# Binder substitutions at the interface with a phage HAD-like protein

The target was the HAD-like domain containing protein from an uncultured Caudovirales phage.

Target sequence: MKLSFDFDGTLSRIDVQEYAKSLVESGHEVWIITSRYSAEAGMEKGWPWIEQQNLAVFSVAEECGILTERIIFTNGEAKINWIKSQGFAFHLDDDVDELMKISEGQDPCRPVNVDHFEWKKTCNVR

Starting minibinder sequence: QSARAEVREAAREFKREAAARGGRPSRRDFRRFARILRNIAVRNPDHRPVLLMLADTVDFRGLRLQ

Structure prediction before any mutation:
Amino acid sequence: MKLSFDFDGTLSRIDVQEYAKSLVESGHEVWIITSRYSAEAGMEKGWPWIEQQNLAVFSVAEECGILTERIIFTNGEAKINWIKSQGFAFHLDDDVDELMKISEGQDPCRPVNVDHFEWKKTCNVR
Amino acid sequence: QSARAEVREAAREFKREAAARGGRPSRRDFRRFARILRNIAVRNPDHRPVLLMLADTVDFRGLRLQ
């Protein structure tokens, strides 16, 4: 199964990291899709500090076993633009506006709010 | 008004009520917010799962004030 996770407010949480790691260990395809700017895009905007701030994203990805090529920085663009027609079964996020944009996109990807007390059951991943 | 705009307006209203109480929302504030979200969800089938999850989350946060 192919899944994506936001970083800030989502994979930045230990309980979410543990879940993502278990999915990778079970052979699922796990991605990070974050609205953060990439280091390259940040440098182009004159924000040299972005690279240092993004180290947390790469550190968590490594801990969870998420491949670096499966990390998407949207540079502030809507996550649905990277999710649409890409075969994602679920996208996990704490940002309701982003989750609703996915719902508006008429894509099979199911948005999941990680602030819900039963968010793991909503994913229905084996 | 779009469903996302309605949700943003409901959130602003919730924050206004909380500010009137020194930044600490009451259980009634949470319950009202959850009720508004459920009404939006009924009118917007495409957003219903997301908004029902949010309404549940809001209700649960209000219950923790008890």

All structures and binding effects described here were predicted computationally, and none was measured by experiment.

## The binder's third helix

The binder substitution Phe60→Thr left predicted affinity about the same, and the starting design remained the baseline. Phe60, on helix 3, had rested against target Phe117, which the smaller threonine scarcely reached. This pairing of aromatic rings therefore seemed to contribute little.

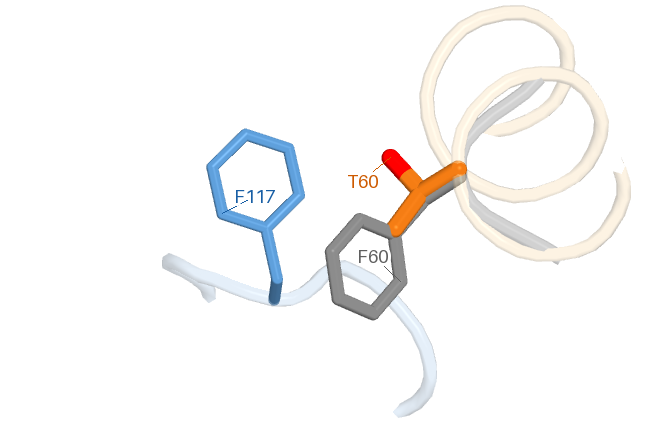
Binder Phe60→Thr beside target Phe117, with the old side chain in gray, the new one in orange and the target residue in blue. Throughout, dashed lines are the polar contacts of just the one model drawn; the description keeps to bonds found in a majority of the models.

His47→Leu was predicted to diminish binding greatly. In the baseline, this helix 3 histidine lay against target Met100, Ser103 and Glu104. Its polar ring may have suited that partly polar patch better than an aliphatic side chain, but the variant could not be placed reliably on the target, so its contacts were unknown.

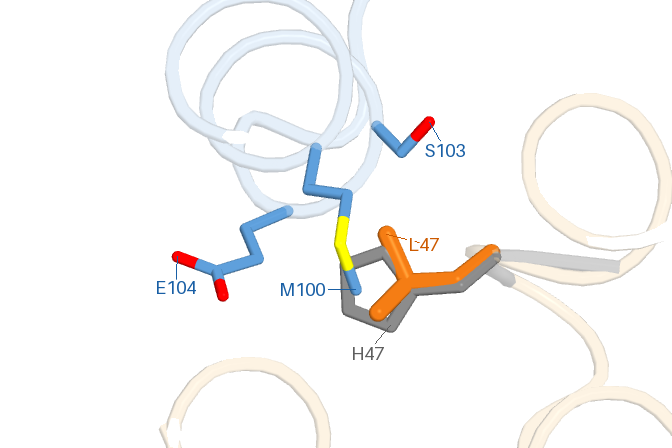
Binder His47→Leu, overlaid on the baseline pose, with target Met100, Ser103 and Glu104.

The Met53→Val variant was expected to be a much weaker binder. The flexible methionine had extended from helix 3 to target Asn113, His116 and Thr122. Valine is shorter and less favorable in helices, but without a dependable model of the variant complex, the loss could not be traced to any contact.

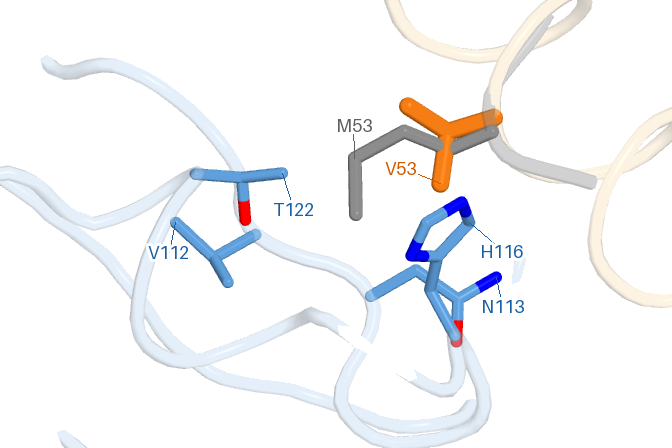
Binder Met53→Val with target Val112, Asn113, His116 and Thr122.

With Leu54→Tyr, predicted affinity increased greatly, and this variant became the baseline. Both side chains leaned from helix 3 onto target Val96. The broad aromatic ring may have covered that hydrophobic residue more fully, although no new contact partner appeared to account for so large a gain.

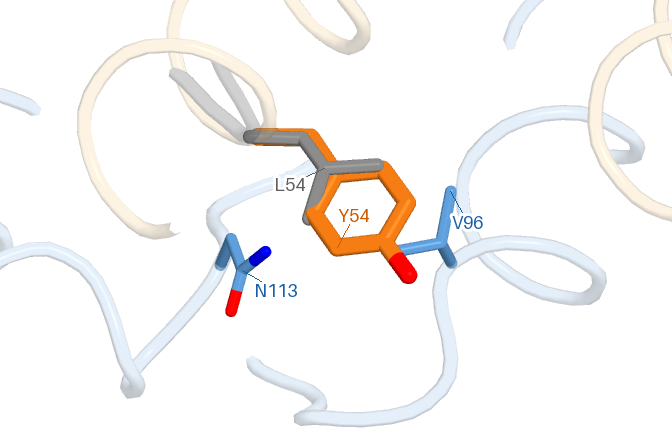
Binder Leu54→Tyr with target Val96 and Asn113.

Met53→Thr, made with Tyr54 in place, had little effect on predicted affinity and was not kept. Threonine still met target His116 but no longer reached Asn113 or Thr122, and binder Asp56 lost its hydrogen bond to target His116. This baseline apparently could do without methionine's full reach.

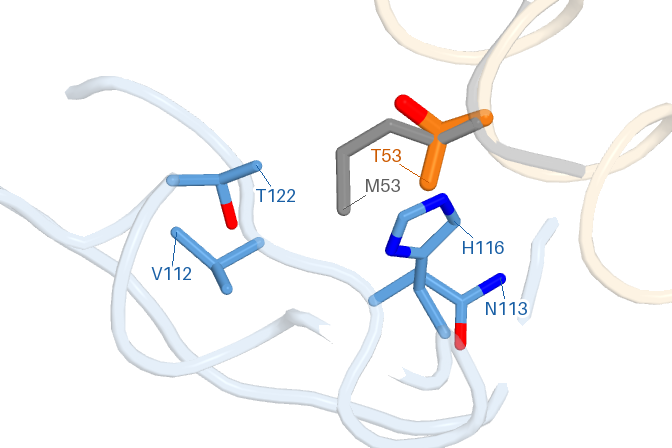
Binder Met53→Thr with target Val112, Asn113, His116 and Thr122.

Val50→Phe produced a large decrease in predicted affinity. The compact valine on helix 3 had fitted against target Leu99 and Pro111, two nonpolar residues. A phenyl ring may have been too bulky for that space, though the variant yielded no trustworthy binding arrangement in which to check this.

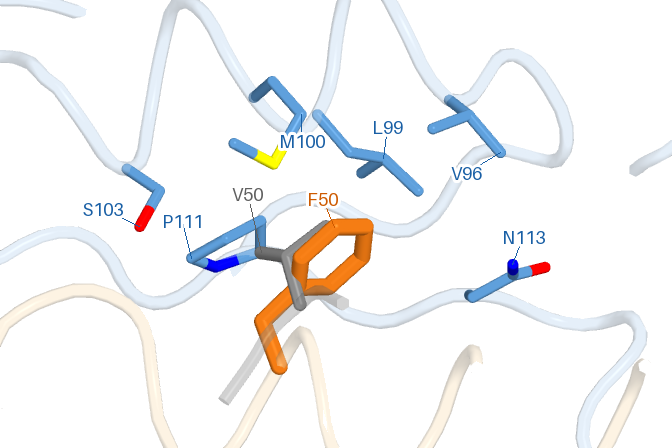
Binder Val50→Phe with target Val96, Leu99, Met100, Ser103, Pro111 and Asn113.

## The target's Met100 helix and His116 loop

Arg4→Ser, on binder helix 1, was predicted to diminish binding sharply. Arginine had formed salt bridges with target Asp97 and Glu104 and lain along Met100, Lys101 and Glu104, despite the lysine's like charge. Serine offered only a hydrogen bond to target Glu104. Losing both charge pairing and packing probably outweighed any relief from repulsion.

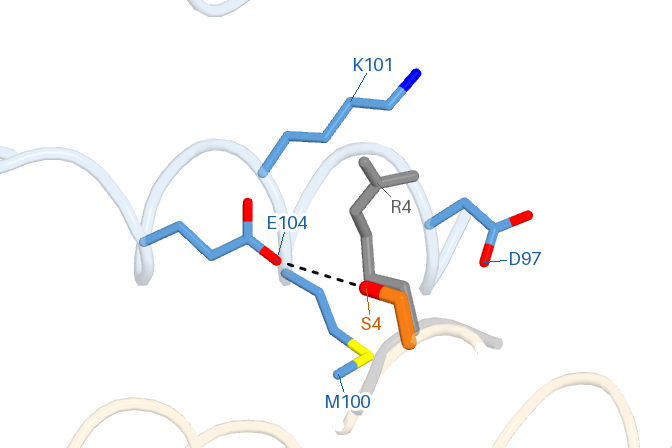
Binder Arg4→Ser with target Asp97, Met100, Lys101 and Glu104.

The Phe60→Met variant was expected to bind about as well as the baseline and was not adopted. Methionine took over the ring's contact with target Phe117. Together with the threonine result, this suggested that binder position 60 did not need an aromatic side chain.

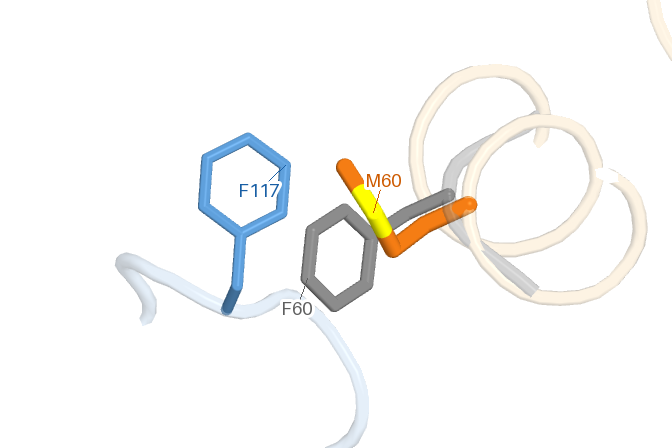
Binder Phe60→Met with target Phe117.

Predicted affinity decreased with Ala3→Ile, on binder helix 1. Alanine and isoleucine both only grazed target Met100, so the extra hydrophobic bulk brought no substantial packing. The contacts did not explain the decline.

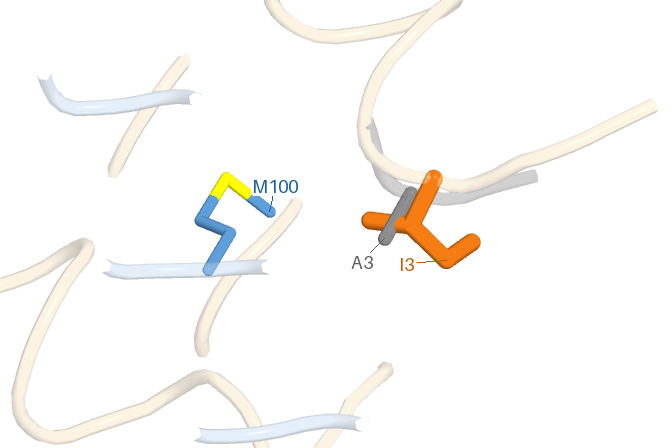
Binder Ala3→Ile with target Met100.

Met53→Val, now made on the Tyr54 baseline, left predicted affinity essentially unchanged, and methionine was retained. Valine kept the contact with target His116 but lost Asn113 and Thr122. Elsewhere, binder Thr57 gained a contact with target His116, while binder Val50 lost one with target Leu99. The same substitution had been very costly alongside Leu54, so Tyr54 may have secured the interface enough to tolerate a shorter neighbor.

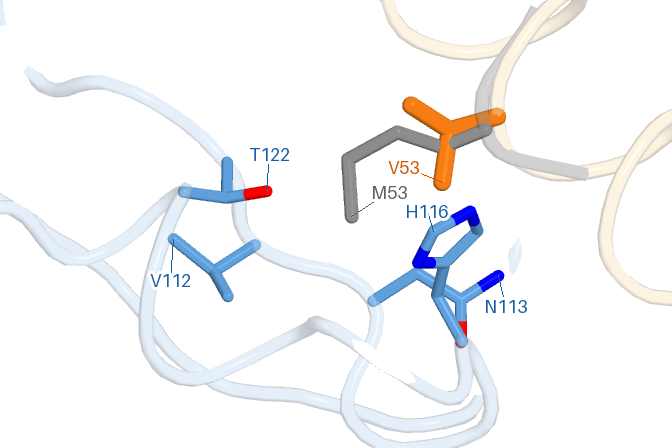
Binder Met53→Val with target Val112, Asn113, His116 and Thr122.

Tyr54→Val was expected to give a weaker binder. Valine still touched target Val96, as tyrosine and leucine had. Since both aliphatic residues fared worse than tyrosine, the size or shape of the side chain probably mattered more than simply making the contact.

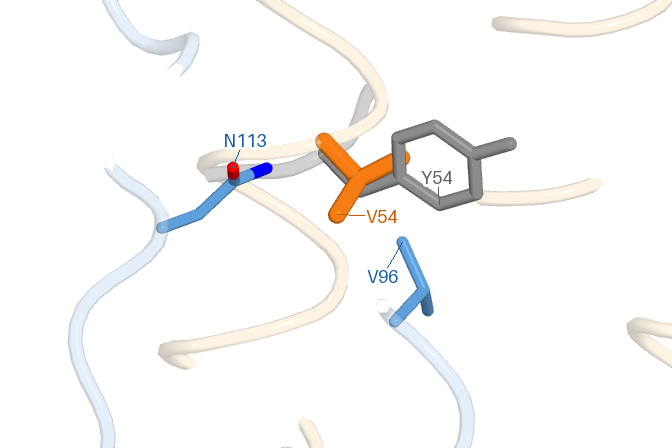
Binder Tyr54→Val with target Val96 and Asn113.

With Met53→Phe, predicted affinity decreased steeply. The ring contacted target His116 and Thr122 but not Asn113, and binder Phe60 lost its contact with target Phe117. Other variants had given up each of those contacts at little cost, so a likelier cause was that the rigid, bulky ring disturbed the seating of helix 3.

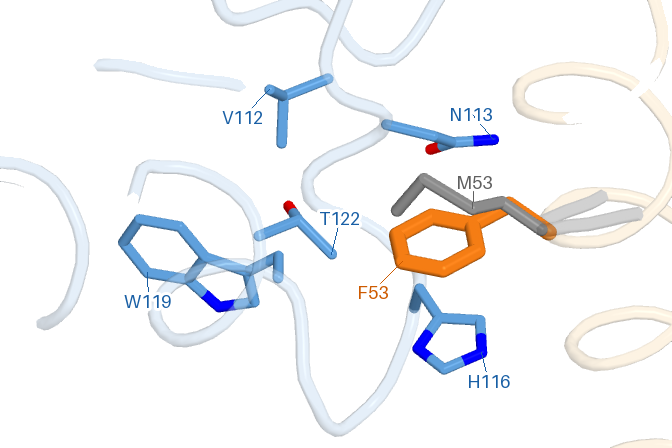
Binder Met53→Phe with target Val112, Asn113, His116, Trp119 and Thr122.

Asp56→Glu, on helix 3, was predicted to boost binding and joined Tyr54 in the baseline. Aspartate had both hydrogen-bonded to and pressed against target His116. Glutamate kept only the hydrogen bond, while binder Thr57 gained packing against that histidine. The extra methylene may have allowed a more comfortable bonding geometry, and glutamate's greater preference for helices may also have helped.

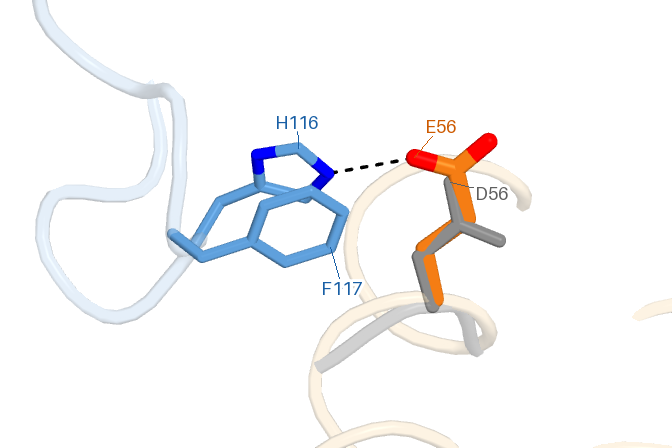
Binder Asp56→Glu with target His116 and Phe117.

## The surface around target Glu104

The Arg4→Leu variant was expected to be a weaker binder than the new baseline. Leucine lay against target Asp97, Met100 and Lys101 but could not form arginine's salt bridges. Binder His47 gained a hydrogen bond to the backbone of target Met100, while binder Arg8 came near the like charge of target Lys101. Nonpolar contact seemed an incomplete replacement for charge pairing.

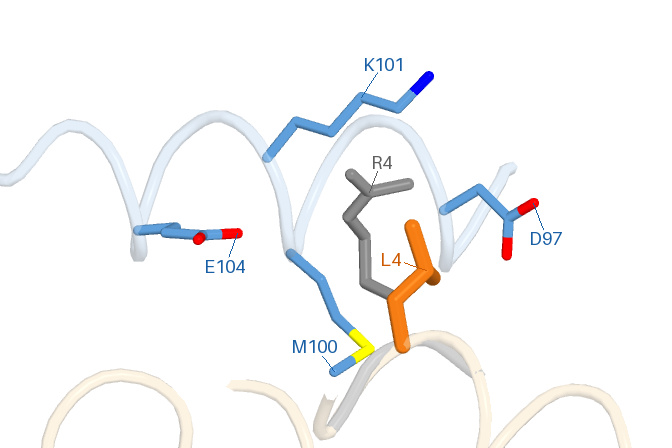
Binder Arg4→Leu with target Asp97, Met100, Lys101 and Glu104.

Asp46→Leu increased predicted affinity and was carried into the baseline. The aspartate, on helix 3, had only brushed target Ser103, whereas leucine settled against Ser103, Glu104 and Gln106. Even polar residues offer carbon surfaces for packing, and covering these plausibly helped. Removing a negative charge near target Glu104 may have contributed too.

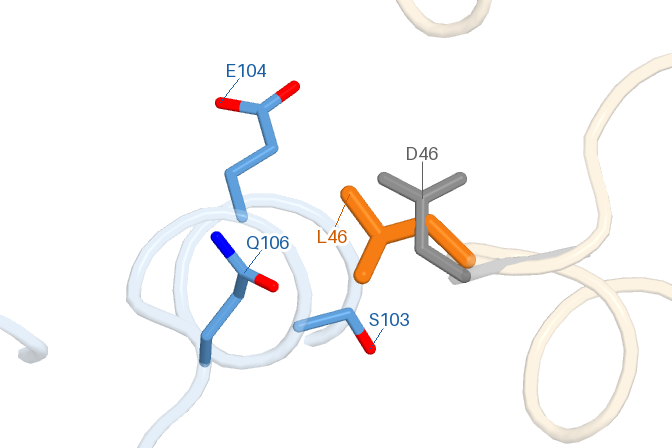
Binder Asp46→Leu with target Ser103, Glu104 and Gln106.

Arg4→Phe was predicted to diminish binding, and arginine stayed. The ring spread across target Asp97, Met100, Lys101 and Glu104 without forming salt bridges. Binder His47 again gained a hydrogen bond to the backbone of target Met100, and binder Leu46 lost contact with target Ser103. As with leucine, covering this patch appeared insufficient without a charge to complement its acidic residues.

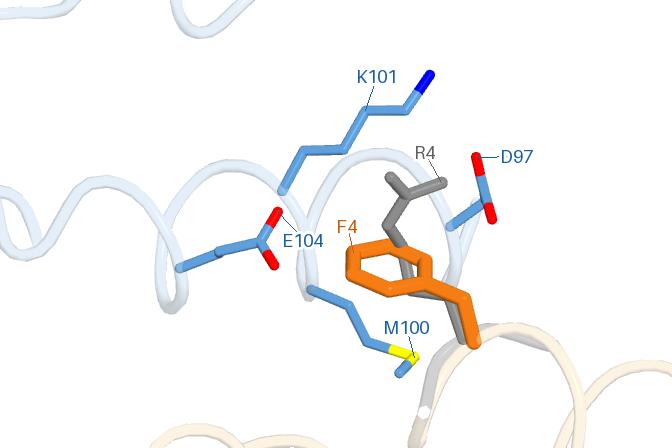
Binder Arg4→Phe with target Asp97, Met100, Lys101 and Glu104.

## The interface as a whole

The best design carried Leu54→Tyr + Asp56→Glu + Asp46→Leu and was expected to be a much stronger binder than the starting design. Its interface was modelled with confidence.

Final sequence: QSARAEVREAAREFKREAAARGGRPSRRDFRRFARILRNIAVRNPLHRPVLLMYAETVDFRGLRLQ

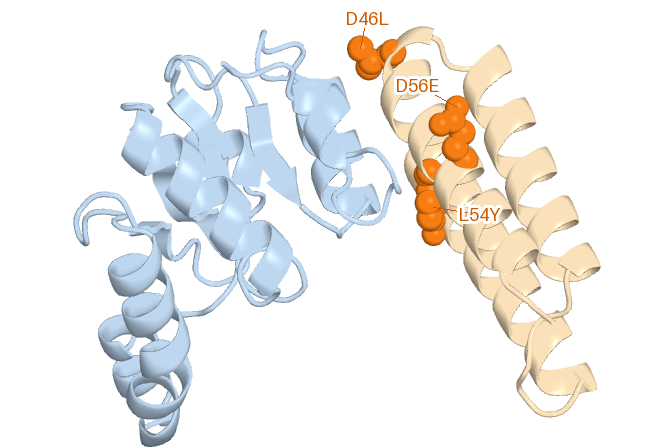
The final complex, with the target in pale blue, the binder in pale orange and the side chains that differ from the start as orange spheres.

Along the target's Met100 helix, the predictions favored arginine at binder position 4 to bridge target Asp97 and Glu104, tyrosine at 54 over target Val96, and leucine at 46 against target Ser103, Glu104 and Gln106. They also favored keeping the binder's polar His47 and compact Val50, although each was compared with only one alternative.

At the target's His116 loop, glutamate was preferred to aspartate as the hydrogen-bond partner at binder position 56. With Tyr54 present, position 53 accepted methionine, threonine or valine, and position 60 tolerated both replacements tried. The final model also placed binder Val7 and Leu51 against target Met100, and binder Thr57 against target Asp115 and His116. Binder Arg8 and Arg61 formed salt bridges with target Asp97 and Asp115, respectively. The importance of these unvaried residues remained untested.

The predictions argued against phenylalanine at binder positions 50 and 53, uncharged replacements for Arg4, leucine at 47, isoleucine at 3, and smaller aliphatic residues at 54, including Leu54 paired with Val53.